The target was a relaxase/mobilization nuclease domain-containing protein from Phascolarctobacterium.

Target sequence: MAIVKTTTQNPKTLHGILQYIEDPNKTTSAFTSGSGISANYALEEMNLVKYVHHKTDRRQYKQFIVSFNEQESIMLSNEFLHQLAKEISKYFSFAYHTFWAIHLDNKNKHIHFIVNSVNTFTGEKLSFWKQELCDFKLFVDKLIQSYGLTPVKMYSHKASDEKQ

Starting minibinder sequence: QEEDDDYTSAHFLTNLKLFLIFKEQVEASSSSSSSSSSSKFSKLKKFRKVLKKLFRKEAKRGGPSEEILELVRRL

Predicted starting complex, target first:
């Protein structure tokens, strides 16, 4: 079962957080991408939205982290996590530019999502809402189930997991 | 060799439109003396380079739409 969290804004700049999560000791370009932006120009494209809408101060981004425990990390291939990250990023529906990186340097794999603070089309600032986090968690759970990682599939492997 | 498989023509078009809005904002403000204008021109120049690189990728994908071609001429 994936754990979904959000963090305070640290570093305070978009450049800082993108640089931090792109650390080549934790990820590679094959496991980074974006929604609404190109992976290579995420900083520039996210900032362009801020300039157009005159909203370059205060909160620069929101970070969401989807974490998998060690057993889940072994079971879930890196290609599945890539596809999952891609689908999760669509939750923000192009309305907010999103960059993500899969961190593979630990037994517990993580997907970091950096969401722009300014709506691409309306210029509205993204705000963190309690209901939004709940809805996002439900979306993530439902998405994982759609790939056949439901309780039914896991229980159908009982013979190998539980001494038959 | 291509890394960025999620970047669609619709995404490029959106970002191209945003750039053209920013360009008009910068050019309108340059008609008055302002020290902040030189910083905005530097950002404009950088964003133009980014979009030209992204357009080369768009062109490889099977030909840009007529709307994209029209807007790219305004870069």
């Amino acid at each position: 079962m994936a754990i979904v969290k959000t963090t305070t804004q640290n570093p305070k700049t978009l450049h800082g957080i993108l640089q931090y999560i792109e650390d080549p000791n934790k990820t590679t370009s094959a496991f980074t991408s974006g929604s609404g932006i190109s992976a290579n120009y995420a900083l520039e494209e996210m900032n362009l939205v801020k300039y157009v809408h005159h909203k370059t101060d205060r909160r620069q981004y929101k970070q969401f982290i989807v974490s998998f425990n060690e057993q889940e990390s072994i079971m879930l291939s890196n290609e599945f996590l890539h596809q999952l990250a891609k689908e999760i990023s669509k939750y923000f529906s192009f309305a907010y530019h999103t960059f993500w990186a899969i961190h593979l340097d630990n037994k517990n794999k993580h997907i970091h999502f950096i969401v722009n603070s300014v709506n691409t089309f309306t210029g509205e600032k993204l705000s963190f809402w309690k209901q939004e986090l709940c809805d996002f968690k439900l979306f993530v759970d439902k998405l994982i189930q759609s790939y056949g990682l439901t309780p039914v599939k896991m229980y159908s492997h009982k013979a190998s997991d539980e001494k038959q | 060799q291509e890394e960025d498989d999620d970047y669609t023509s619709a995404h490029f078009l959106t970002n191209l439109k945003l750039f053209l809005i920013f360009k008009e904002q910068v050019e309108a403000s340059s008609s008055s003396s302002s020290s902040s204008s030189s910083s905005k021109f530097s950002k404009l120049k950088k964003f133009r380079k980014v979009l030209k690189k992204l357009f080369r990728k768009e062109a490889k994908r099977g030909g840009p739409s007529e709307e994209i071609l029209e807007l790219v001429r305004r870069l």

Every structure and every effect on binding described here was computed by a prediction model, not measured in a laboratory.

## Step 1: H11S and Q25V

We begin with a double mutation in the binder's first helix, H11S and Q25V. Its predicted affinity was far lower than that of the starting design, our first parent. H11 had rested against target G36 and F94, while Q25 had hydrogen-bonded to the backbone of target V52. The model could no longer place the binder confidently, and either mutation could have been responsible. Neither was kept.

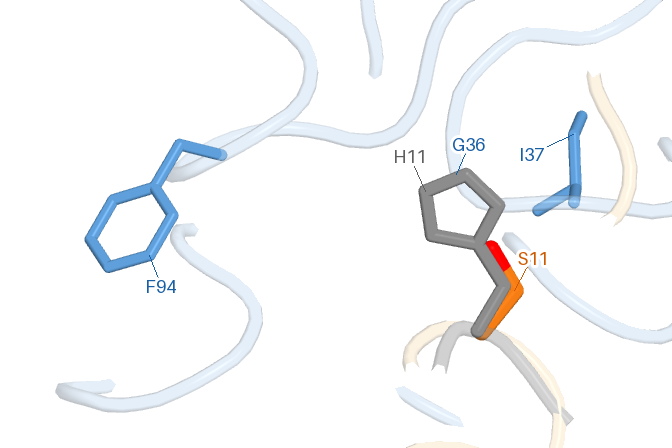
H11S near target G36, I37 and F94, with the old side chain gray, the new one orange and target residues blue. Each close-up shows one of several predicted models, with close polar atoms joined by dashes; the description keeps to bonds found in a majority of the models.

## Step 2: F22S

Predicted binding after F22S was far worse than the parent's. This first-helix phenylalanine had lain against target L48 and Y51, and with serine no reliable pose emerged. A small polar side chain probably could not cover that hydrophobic surface, so F22 stayed.

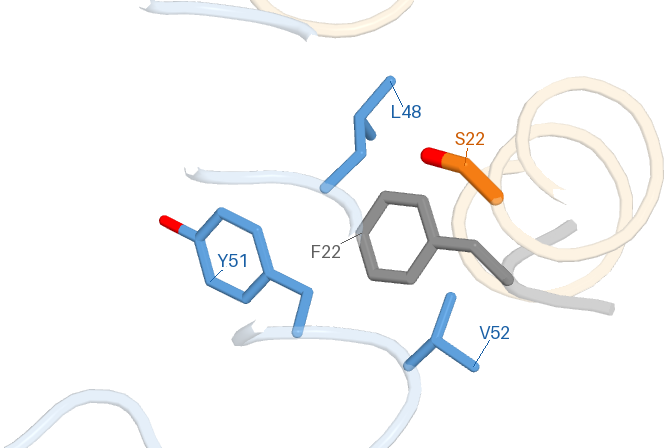
F22S beside target L48, Y51 and V52.

## Step 3: F19Y and F22E

Relative to the parent, F19Y with F22E made the modelled interaction much weaker. The pose became uncertain, and both were dropped. Binder F19 had only grazed target L48, so the likelier cause was a charge replacing the F22 ring, although this pair could not establish that.

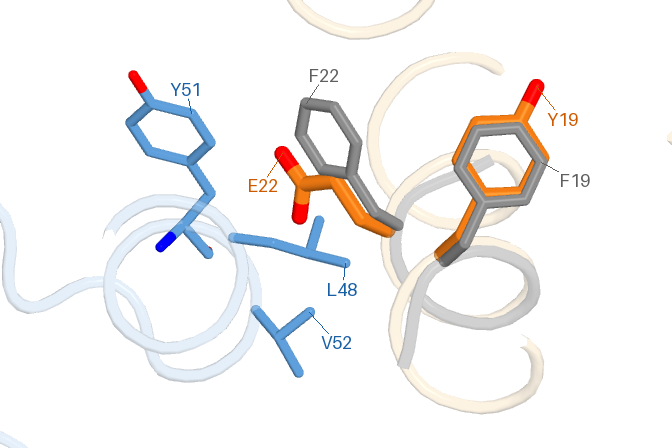
F22E and F19Y with target L48, Y51 and V52.

## Step 4: H11N and S39E

Per the model, H11N with S39E moved binding upward, and this variant became the parent. N11 kept the contact with target G36 but lacked histidine's contact with F94. Binder position 39, in the second helix, had no lasting contact before or after. The contacts did not explain the gain, and neither mutation could take sole credit.

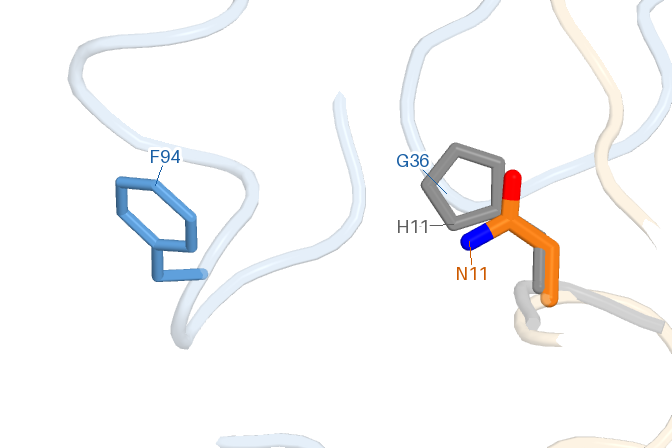
H11N next to target G36 and F94.

## Step 5: N11Q

The N11Q substitution reduced predicted affinity. Glutamine still met target G36, but binder N15 stopped packing against target E45. Since both side chains end in an amide, the extra length may have disturbed the local fit. N11 stayed.

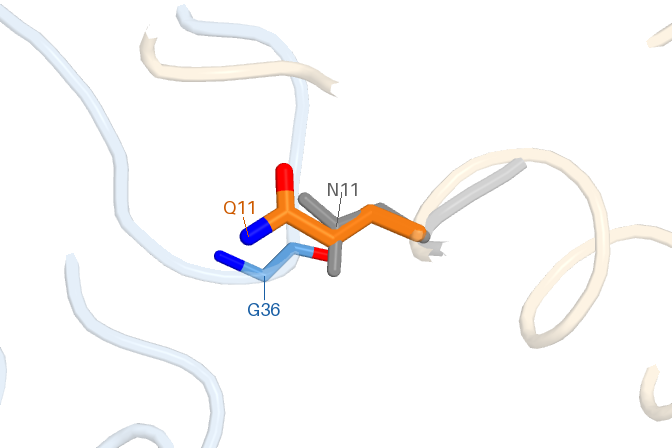
N11Q alongside target G36.

## Step 6: Y7Q and K57N

The variant with Y7Q and K57N had about the same predicted affinity as the parent. Loop residue Y7 had contacted target G36, I37 and S38 and hydrogen-bonded to E45, while binder K57 had brushed target S38 and N40. Neither replacement held a steady contact, and binder D4 took over D6's salt bridge to target K86. Perhaps the loop could rearrange at little cost. The parent was retained.

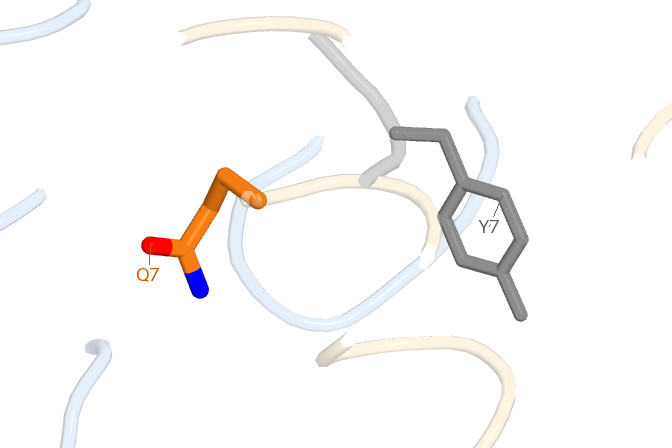
Y7Q with the old binder laid onto the new pose, and no target residue near enough to draw.

## Step 7: K57R

Computed binding after K57R was on par with the parent's. Arginine kept the positive charge and, like lysine, only skimmed target S38 and N40, suggesting a peripheral position. It was not adopted.

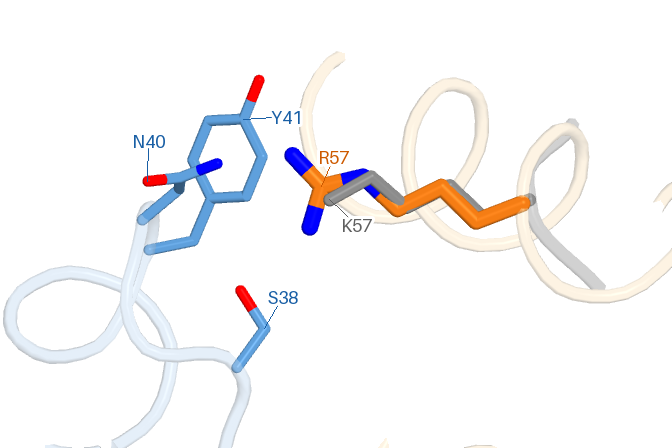
K57R near target S38, N40 and Y41.

## Step 8: D6W and V50N

Together, D6W and V50N made the predicted interaction far weaker than the parent's. Tryptophan still leaned on target K86 but lost aspartate's salt bridge to it and the hydrogen bond to target S33. In the second helix, N50 kept valine's contact with target Y41 but not E44, and binder K53 no longer packed against Y41. Lost charge pairing, poorer packing or both may have mattered. The pair was discarded.

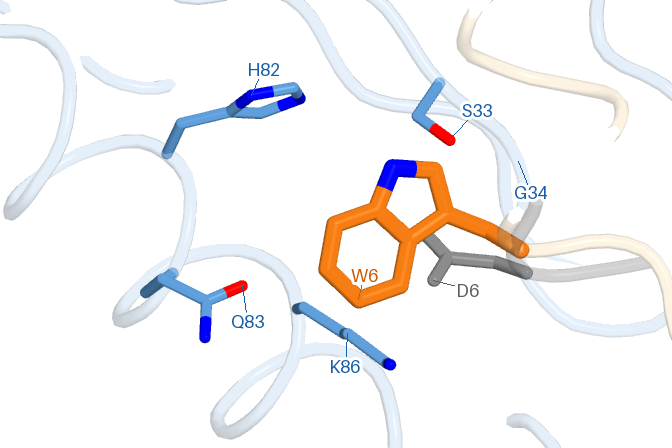
D6W among target S33, G34, H82, Q83 and K86.

## Step 9: T14L

In the model, T14L moved binding neither up nor down. Leucine kept the contact with target F121 and also reached T120, while binder N15 lost its hydrogen bond to the backbone of target G36. Gain and loss may have cancelled out, and T14 remained.

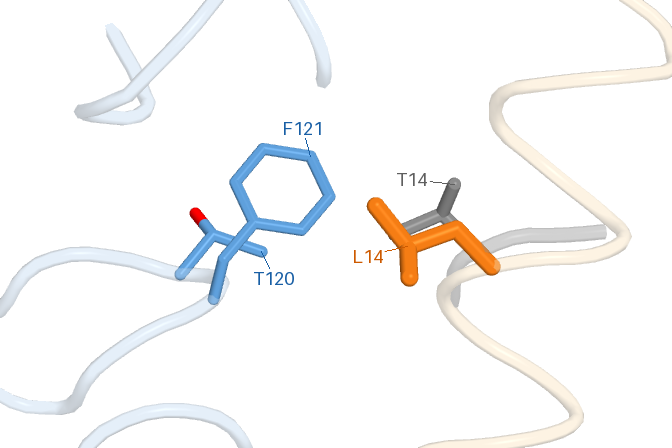
T14L beside target T120 and F121.

## Step 10: N15F and F22E

The N15F and F22E substitutions sharply reduced predicted affinity, leaving no dependable pose. Phenylalanine could not supply N15's hydrogen bonds to target E45 and the G36 backbone, and glutamate put a charge where F22 had met target L48 and Y51. Either mismatch might have been enough, and neither mutation went forward.

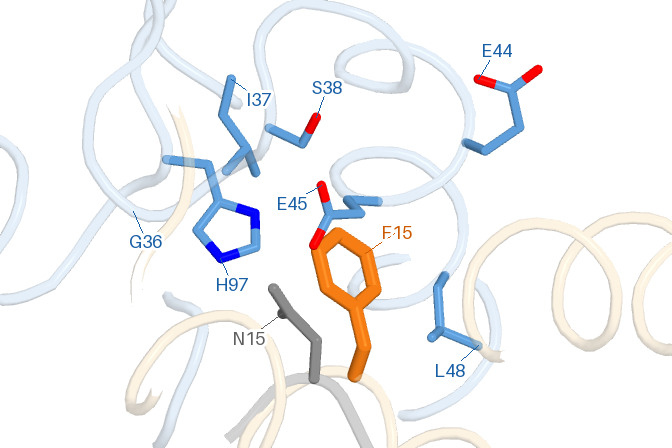
N15F laid onto the earlier design's pose, near target G36, E45 and H97.

## Step 11: Q25V and F47N

With Q25V and F47N, expected affinity was far below the parent's, and the binder's placement was uncertain. Valine could not make glutamine's hydrogen bond to the backbone of target V52. Binder F47, in the second helix, had spanned the target's E44, N47, L48 and Y51, a partly hydrophobic patch that asparagine probably suited poorly. The effects could not be separated, and the parent stood.

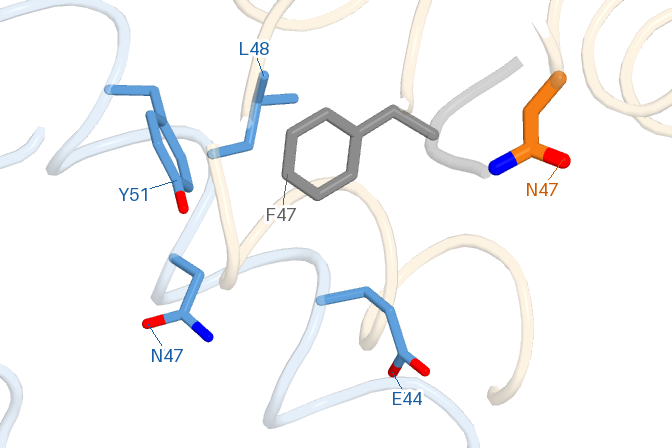
F47N laid onto the earlier design's pose, with target E44, N47, L48 and Y51.

## Step 12: L18E

Modelled binding after L18E was much worse than the parent's, with no trustworthy pose. This first-helix leucine had nestled against target L48 and V52. Burying a carboxylate between hydrocarbon side chains strips away its water without offering a partner, which plausibly explained the loss. L18 stayed.

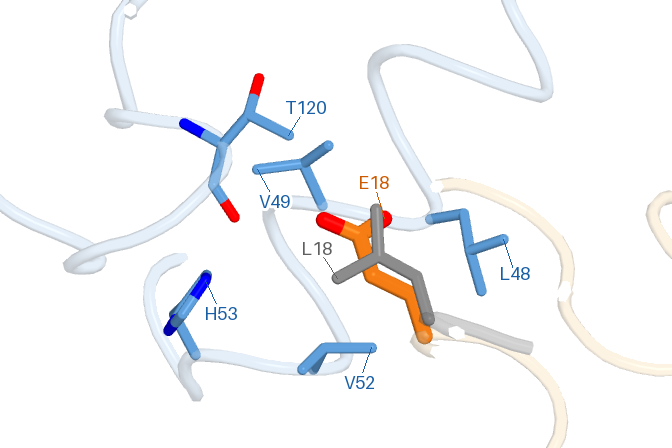
L18E laid onto the earlier design's pose, facing target L48, V49 and V52.

## Step 13: F19Y and F47K

Compared with the parent, F19Y plus F47K made the computed interaction far weaker, and the model settled on no convincing arrangement. Lysine brought a charge toward target L48 and Y51, a plausible liability. Notice, though, that F19Y, adding a hydroxyl near target L48, was never tried alone. Both were set aside.

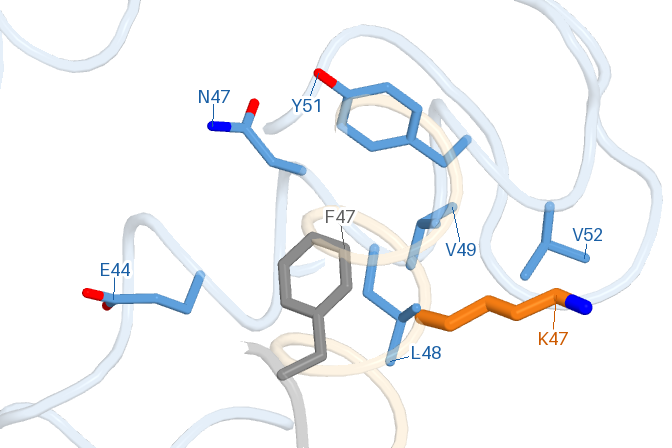
F47K laid onto the earlier design's pose, near target E44, L48 and Y51.

## Step 14: K53L and L54M

According to the model, K53L with L54M moved binding steeply downward. Both original second-helix residues had pressed against target Y41. L53 scarcely reached it, whereas M54 kept that contact and added target E45. Binder D6 also lost its salt bridge to target K86. These modest shifts did not clearly explain so large a drop. Neither mutation was kept.

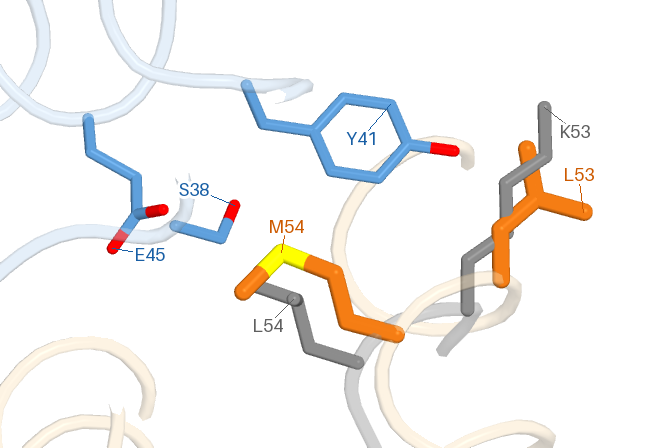
L54M and K53L with target S38, Y41 and E45.

## Step 15: F47I

The F47I substitution enhanced predicted affinity and entered the parent. Isoleucine held on to target L48 and Y51 while giving up the target's E44 and N47. Elsewhere, binder L54 gained contact with target S38, and binder N15 stopped packing against target E45. A more compact side chain that remained hydrophobic may have let the second helix seat better.

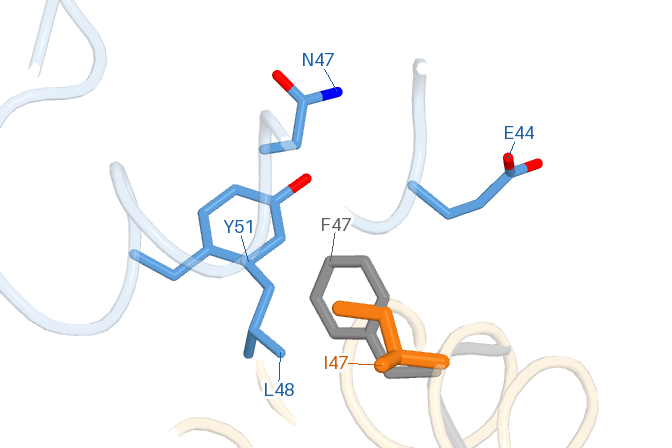
F47I beside target E44, N47, L48 and Y51.

## Step 16: F19A

The F19A variant's predicted affinity was about the same as the new parent's. Alanine, like phenylalanine, only grazed target L48, and binder I47 traded target Y51 for E44. The ring appeared dispensable, but the mutation was not carried forward.

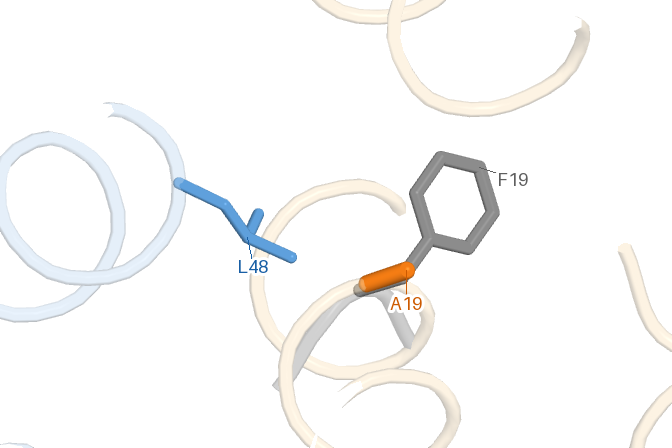
F19A near target L48.

## Step 17: D6N

Predicted binding after D6N was level with the parent's. Asparagine still lay against target K86, exchanging the salt bridge for a hydrogen bond to the backbone of target G34. One polar interaction may have compensated for the other. D6 was retained.

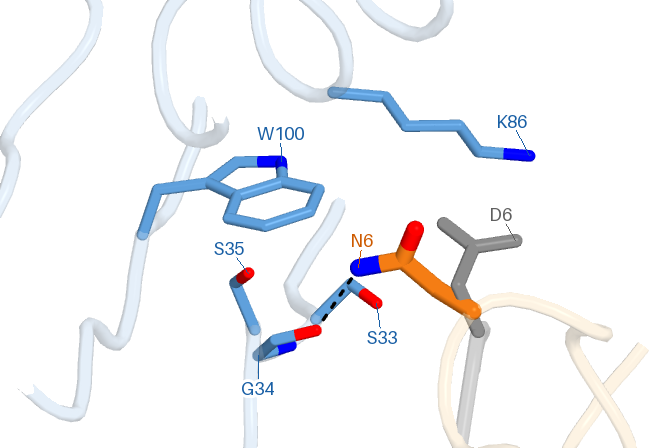
D6N with target S33, G34, S35, K86 and W100.

## The final design

The best design carried H11N, S39E and F47I. It was predicted to bind far better than the start, with a confidently modelled interface.

Final sequence: QEEDDDYTSANFLTNLKLFLIFKEQVEASSSSSSSSSSEKFSKLKKIRKVLKKLFRKEAKRGGPSEEILELVRRL

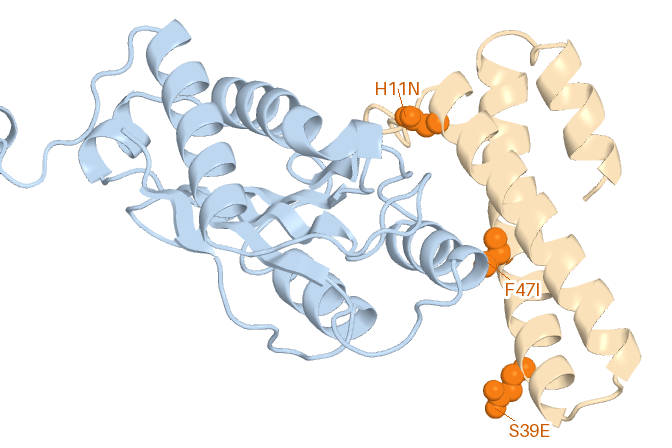
The final complex, with the target pale blue, the binder pale orange and side chains differing from the start as orange spheres.

So what did this target want? Above all, the predictions favored hydrophobic cover for its L48, Y51 and V52, supplied by binder L18, I21, F22 and I47. Glutamate at 18 and serine at 22 were each very costly alone. At 47, isoleucine outperformed phenylalanine, while asparagine and lysine appeared only in pairs that fared badly.

Beside that patch, the predictions favored small amides: binder N11, rather than glutamine, against target G36, and binder N15 hydrogen-bonding to target G36, E45 and H97. They also favored keeping binder Q25 at the backbone of target V52, and nonpolar V50 and L54 against target Y41, although the evidence for positions 15, 25, 50 and 54 came only from double mutations.

Binder positions 6, 7, 14, 19 and 57 each tolerated a replacement without gain. Extra contacts alone did not ensure better predicted binding, and the clearest thing to avoid was a charged or small polar side chain at the center of the hydrophobic patch.